# Reshaping a two-helix minibinder against an AbiEii/AbiGii toxin

An arginine on a loop marked one end of the binding site on this target, a bacterial nucleotidyl transferase of the AbiEii/AbiGii toxin family. The rest mixed aromatic and aliphatic surface with scattered charges. All structures and binding effects here were computed and would need experimental confirmation.

Target sequence: MLAGGTGLALQLGHRLSEDFDFFRTDKFNVQRLHPDLKKISSYRTLQEDEHTLTIFMEGVKISFFCVVDPFIFKTVEYPIFFLANIQDIALMKLIAISSRGSRKDFIDLQTILRHGYRLQDLLNLIPKKYGKERGNTYHILKSLTYFDDAEKEPMPRMLEPFNWKECRNNFIRLSHSLVLP

Starting binder, 65 residues: STVEIIREVLEMLRFWMRFNESVLEEVSRRSGEDAEEIAATLRRQLRRHGRLEKRLERFLEREAQ

Folding the sequences together gives this model.
């Protein structure tokens, strides 16, 4: 299943995405990929744990994720693969912002909101996808107005007009009206 | 199986490459320094993806024998 920034860019066409993020929903030890990967080409391992393998092969950053949290929306079917629903991607972006707020994550979430999704509705869905333990909505709310780490990163290559200052101001404004679920 | 995971990666890569080729065509019709940089970035990205595609194809061809 394709999700993350590349899965969103395929659906919204708003920016270039260089990373290839491959998500699985079944139990799988991603480390078992190494024997086959070694037969394909040389690569560097950038990150590895029980559920994540990120490599750099042929100049491409590729991540394999085993996700424990369910996708709660119907996937988008393509002839040969599935795309995560935009709403599931949005919930994943909210979690990513709460742990490490990258500039791309804010841009992606802002773009999702521009397509008619309401931030309050998304926040209300966090407990359903992640539960109370993994979905700390108070921490998410506070993280939505913390831009220091994101602002250290360059702007990605946008395919449509995008104003970072307007993005910041929108999240600040929205945070004042959000109600914790 | 791990081989089927690699097959899925190849199919998604091919689809992503076709998508980006269409984006490159659209951007190439635009003028300006930004459009030129986007096109250059896409061409570099597509070349890297093409090399990766060939490696994946070779692996899967050998595994099918």
């Amino acid at each position: 299943m394709l999700a993350g920034g590349t899965g969103l860019a395929l659906q919204l066409g708003h920016r270039l995405s260089e990373d290839f993020d491959f998500f699985r929903t079944d139990k799988f030890n991603v480390q078992r990929l190494h024997p086959d990967l070694k037969k394909i080409s040389s690569y560097r391992t950038l990150q590895e744990d029980e559920h994540t393998l990120t490599i750099f092969m042929e100049g491409v950053k590729i991540s394999f994720f085993c996700v424990v949290d369910p996708f709660i929306f119907k996937t988008v079917e393509y002839p040969i693969f599935f795309l995560a629903n935009i709403q599931d991607i949005a919930l994943m972006k909210l979690i990513a912002i709460s742990s490490r707020g990258s500039r791309k994550d804010f841009i992606d979430l802002q773009t999702i909101l521009r397509h008619g999704y309401r931030l309050q509705d998304l926040l209300n869905l966090i407990p359903k996808k992640y539960g109370k333990e993994r979905g700390n909505t108070y921490h998410i709310l506070k993280s939505l107005t913390y831009f220091d780490d994101a602002e250290k990163e360059p702007m990605p290559r946008m395919l449509e007009p995008f104003n970072w200052k307007e993005c910041r101001n929108n999240f600040i404004r929205l945070s004042h009206s959000l109600v914790l679920p | 199986s791990t081989v089927e995971i690699i097959r899925e990666v190849l199919e998604m890569l091919r689809f992503w490459m076709r998508f980006n080729e269409s984006v490159l065509e659209e951007v190439s019709r635009r003028s300006g320094e930004d459009a030129e940089e986007i096109a250059a970035t896409l061409r570099r990205q597509l070349r890297r993806h093409g090399r990766l595609e060939k490696r994946l194809e070779r692996f899967l061809e050998r595994e099918a024998q």

The binder's first helix lay across the target's Phe20, Phe22 and Phe81, while its second ran from that arginine, Arg157, past Val60 to Ile40. Each round made two replacements in the baseline, the best design up to then.

## Round 1: T2R/L52V

The binder's Thr2 touched the target's Phe28, Arg32 and Leu33 and hydrogen-bonded to Asp36; Leu52 rested on the target's Met57, Glu58 and Val60. The variant's predicted affinity stayed level with the baseline. Arg2 formed a salt bridge with Asp36 but left Phe28 and Leu33, perhaps an even trade, and Val52 lost only Met57.

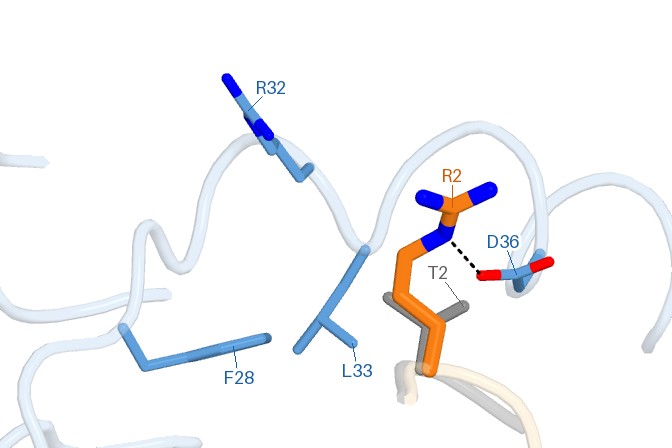
T2R beside target Phe28, Arg32, Leu33 and Asp36, with the old side chain gray, the new one orange and target residues blue. Here and below, any dashes link polar atoms that lie close in one sampled model; the discussion ignores those that don't recur across predictions.

## Round 2: F15I/L56Y

The binder's Phe15 lay against target Leu10, Tyr78 and Phe81, and Leu56 against target Ile40. Once F15I/L56Y was introduced, the modelled interaction persisted unaltered. Both new side chains kept those partners, suggesting that neither patch demanded an exact shape.

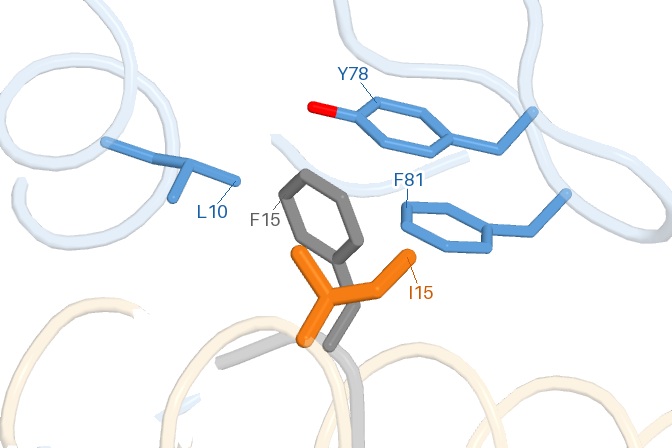
F15I with target Leu10, Tyr78 and Phe81.

## Round 3: I38M/R62E

The binder's Ile38 contacted target Leu16 and Leu159, while Arg62 hydrogen-bonded to the backbone of target Lys39. The pair did essentially nothing to predicted binding. Met38 covered the same leucines, and Glu62 found no lasting partner, so that peripheral hydrogen bond seemed dispensable.

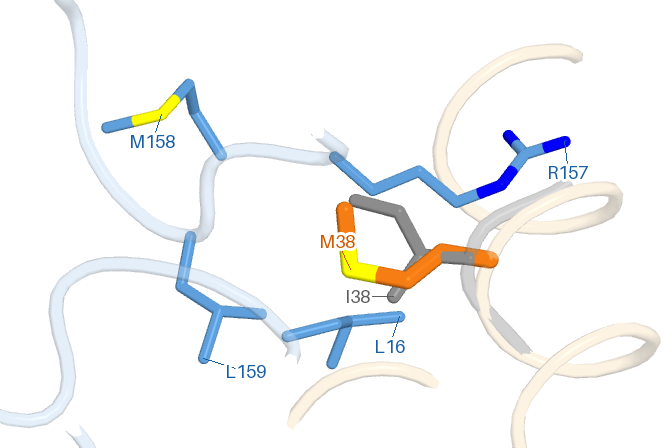
I38M near target Leu16, Arg157 and Leu159.

## Round 4: W16R/R48K

The binder's Trp16 touched target Thr6, Leu10 and Ser17, and Arg48 hydrogen-bonded to the backbone of target Gly59. This variant was computed to bind as strongly as the baseline. Arg16 left Leu10 but bonded to the target backbone from Ser17 to Asp19, possibly in compensation. Lys48 still touched Gly59, without the hydrogen bond.

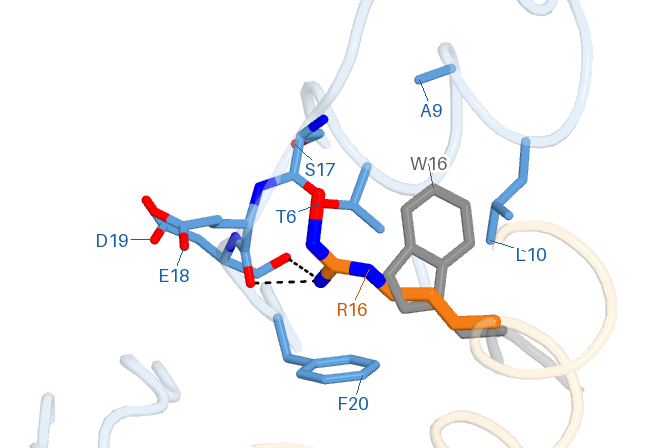
W16R among target Thr6, Leu10, Ser17, Glu18, Asp19 and Phe20.

## Round 5: T41D/H49N

The binder's Thr41 sat on target Leu16, and His49 on target Val60. T41D/H49N made for a better predicted binder and became the baseline. Asp41 formed a salt bridge with target Arg157, whereas Asn49 only grazed Phe20 and Val60. The new charge pair was the likeliest explanation, though neither replacement was tried alone.

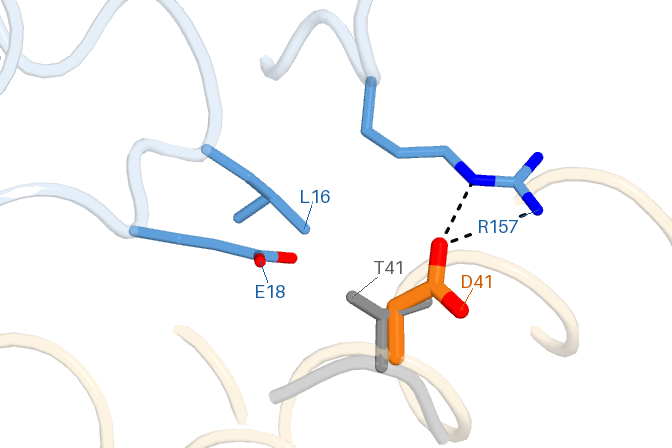
T41D with target Leu16, Glu18 and Arg157.

## Round 6: L52W/E63Q

The binder's Leu52 still occupied the target's Met57/Glu58/Val60 patch, and Glu63 paired with target Lys39, close to the like-charged Asp36. With L52W/E63Q, the model predicted a large loss of binding. Trp52 reached additionally to target Phe20 and Ile62, while Gln63 lost the salt bridge. The bulky indole may have strained the fit despite its extra contacts, but the lost charge pair could also have contributed.

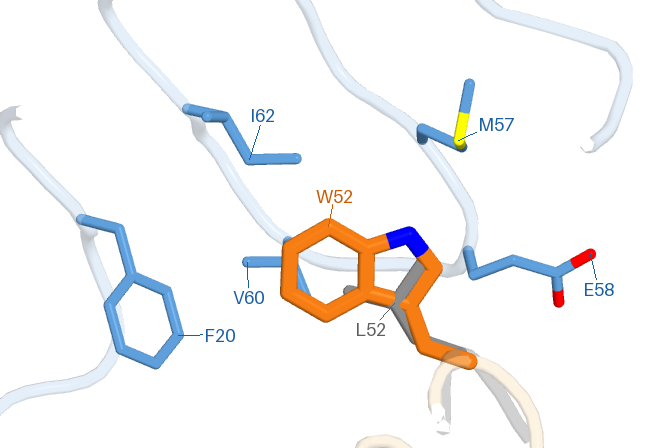
L52W against target Phe20, Met57, Glu58, Val60 and Ile62.

## Round 7: W16V/Q45M

The binder's Trp16 now spanned target Thr6, Ala9, Leu10, Ser17 and Phe20; Gln45 touched target Glu18 and hydrogen-bonded to the Ser17 backbone. Predicted affinity remained at the baseline's level. Val16 retained Thr6, Leu10 and Phe20, and Met45 exchanged the hydrogen bond for contact with target Leu16. A large ring at position 16 appeared unnecessary.

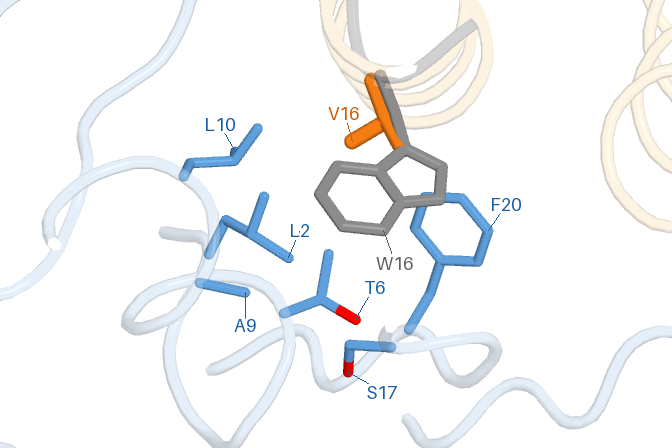
W16V near target Thr6, Leu10, Ser17 and Phe20.

## Round 8: E8Q/E37L

The binder's Glu8 brushed target Ile80 and Phe81, and Glu37 formed a salt bridge with target Arg157. With E8Q/E37L in place, the computed interaction held steady. Gln8 remained marginal, and Leu37 leaned on Arg157. Perhaps the binder's Asp41 already supplied enough countercharge.

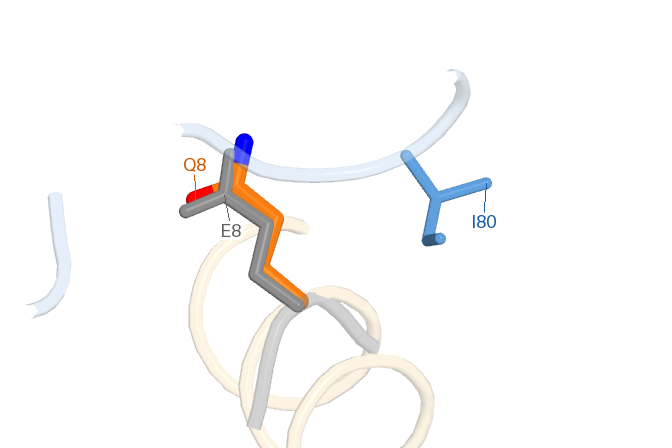
E8Q beside target Ile80.

## Round 9: M12A/F19H

The binder's Met12 nestled among target Leu2, Phe20, Phe22 and Phe81, while Phe19 touched target Leu10. M12A/F19H improved predicted binding and was carried forward. Ala12 kept only Phe22 and Phe81, and His19 stayed on Leu10. Nearby, the binder's Glu8 reached Phe22, and Trp16 gained contact with Glu18 and a hydrogen bond to the Ser17 backbone. Removing bulk may have let the helix settle, although His19's share could not be separated.

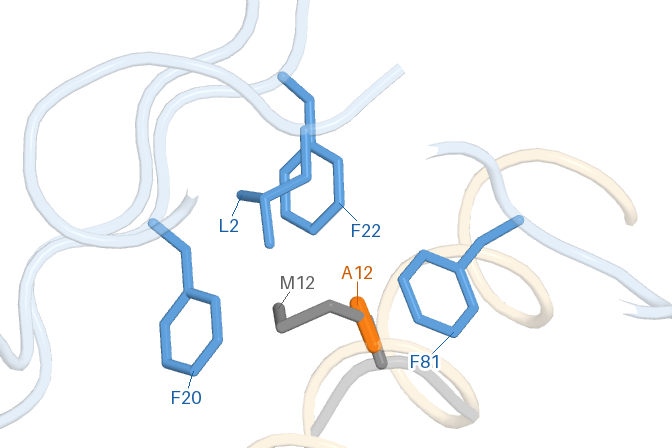
M12A among target Leu2, Phe20, Phe22 and Phe81.

## Round 10: L42T/L52Q

The binder's Leu42 contacted target Leu16, and Leu52 its usual patch around target Val60. This variant was predicted to bind more weakly than the baseline. Thr42 scarcely reached Leu16; Gln52 kept Val60 and hydrogen-bonded to the Met57 backbone but lost Glu58. Both replacements put polar groups against greasy surface, a plausible cost that one hydrogen bond would not repay.

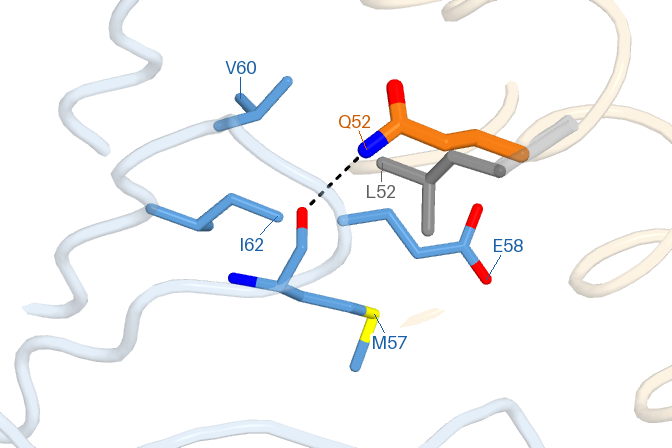
L52Q with target Met57, Glu58, Val60 and Ile62.

## Round 11: F15S/R55K

The binder's Phe15 covered target Leu10, Tyr78 and Phe81, while Arg55 touched target Ile40 and Ser41 and paired with Glu58. The replacements left predicted binding unchanged. Ser15 lost Leu10, but the binder's Glu11 gained Phe81. Lys55 gave up Ile40, hydrogen-bonded to Ser41 and preserved the salt bridge, so either cation seemed adequate.

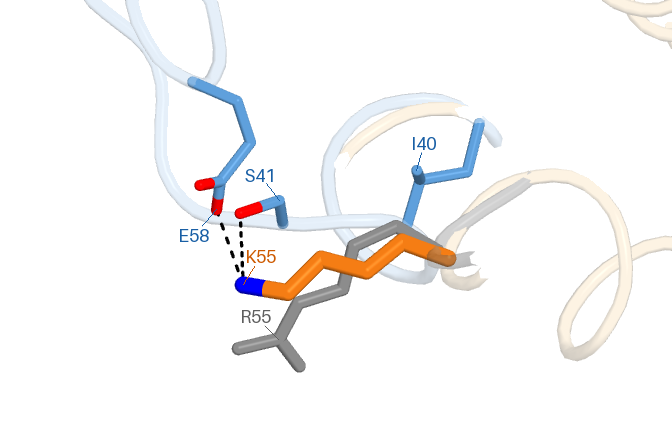
R55K near target Ile40, Ser41 and Glu58.

## Round 12: F15S/R62D

Here the binder gave up both Phe15, on the target's Leu10/Tyr78/Phe81 patch, and Arg62, bonded to the target's Lys39 backbone. The expected result was no change in binding. Ser15 touched only Phe81, and Asp62 made no stable contact, again suggesting that neither original side chain contributed much.

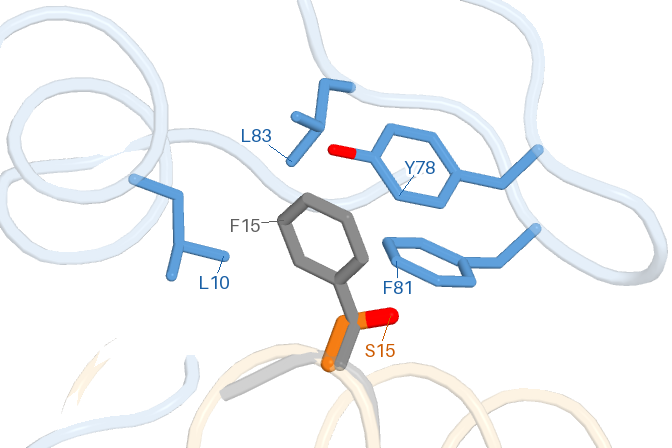
F15S with target Leu10, Tyr78 and Phe81.

## Round 13: R48N/L52Q

The binder's Arg48 now paired with target Glu18 and touched Gly59, while Leu52 lay on target Met57, Glu58 and Val60. The variant's predicted affinity sank below the baseline. Asn48 lost the salt bridge and merely skimmed the surface, and Gln52 lost Met57. Glutamine at 52 had now accompanied two declines, making it the stronger suspect.

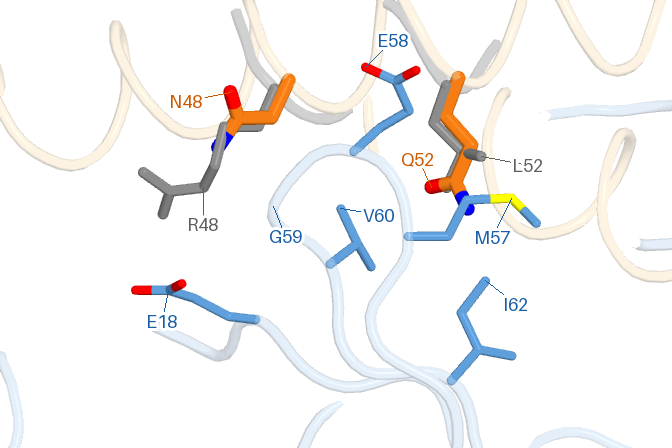
R48N/L52Q near target Glu18, Met57, Glu58, Gly59 and Val60.

## Round 14: Q45M/R48N

The binder's Gln45 and Arg48 both engaged target Glu18, the latter through a salt bridge. After Q45M/R48N, the modelled interaction was about as strong as before. Met45 stayed on Glu18, Asn48 touched target Gly59, and the binder's Arg44 took over the salt bridge. Asn48 was thus tolerable, at least with this rescue, which pointed further toward Gln52 in round 13.

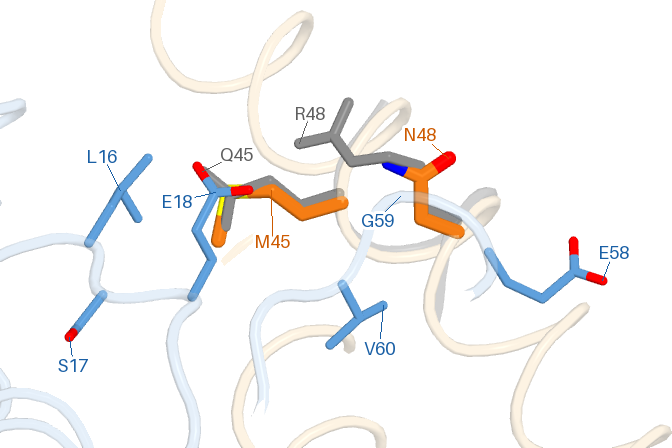
Q45M/R48N near target Leu16, Glu18 and Gly59.

## Round 15: F15K/R62I

The binder's Phe15 again started on target Leu10, Tyr78 and Phe81, and Arg62 on the target's Lys39 backbone. F15K/R62I had essentially no effect on computed binding. Lys15 lost Leu10 but lay along both rings and hydrogen-bonded to Tyr78, its aliphatic stem presumably standing in for phenylalanine. Ile62 made no persistent contact.

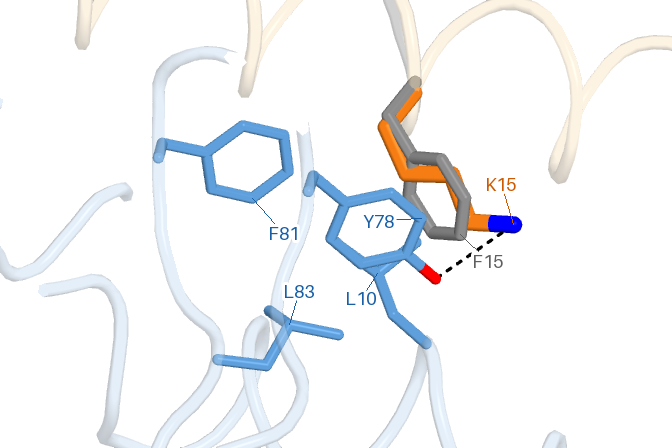
F15K with target Leu10, Tyr78 and Phe81.

## Round 16: E11A/F15Y

The binder's Glu11 touched target Ile80, next to the aromatic patch under the binder's Phe15. This variant was predicted to bind as well as the baseline. Ala11 contacted Ile80 and Phe81, and Tyr15 kept all three partners while hydrogen-bonding to Tyr78. The binder's Glu8 lost target Met1 and Phe22, perhaps offsetting those additions.

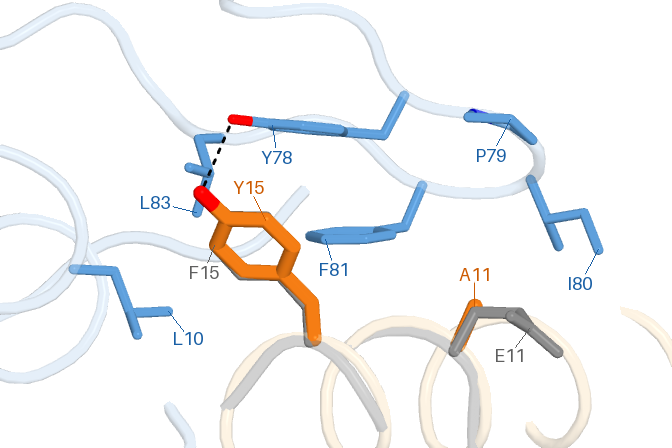
E11A/F15Y near target Leu10, Tyr78, Ile80 and Phe81.

## The resulting design

The best design came from round 9 and carried M12A/F19H/T41D/H49N. It had a confidently modelled interface and was predicted to bind far better than the start.

Final binder: STVEIIREVLEALRFWMRHNESVLEEVSRRSGEDAEEIAADLRRQLRRNGRLEKRLERFLEREAQ

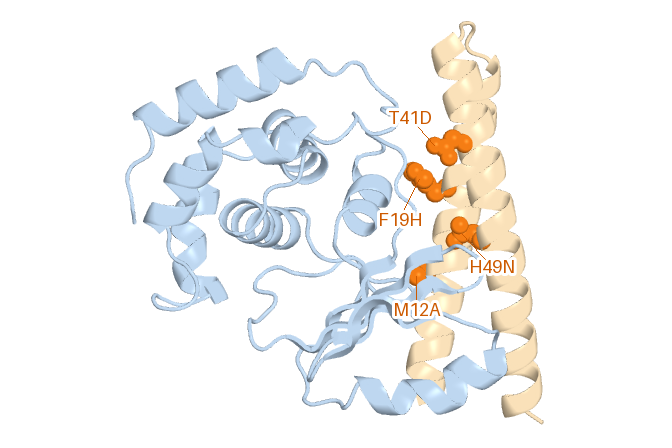
The final complex, with the target pale blue, the binder pale orange and the side chains that differ from the start as orange spheres.

## What this target wants

The predictions favored an acid at binder position 41, facing target Arg157, and a small side chain at 12, against target Phe22 and Phe81. These arrived with Asn49, which finally hydrogen-bonded to target Glu18, and His19, on target Leu10, so the evidence supported pairs of replacements.

At binder position 52, the models preferred a modest aliphatic residue over target Val60. Leucine or valine served, whereas glutamine and tryptophan appeared only in weaker predicted binders and are best avoided. Leu42 and Glu63 are prudent to keep, since each was replaced only in a variant that declined. A cation at 55 consistently paired with target Glu58.

The binder's Ile5, Ile6, Val9, Leu13 and Phe59 supplied further hydrophobic packing but were never varied. Positions 15, 16 and 62 accepted very different side chains, and new hydrogen bonds at 15 and 16 brought no predicted gain.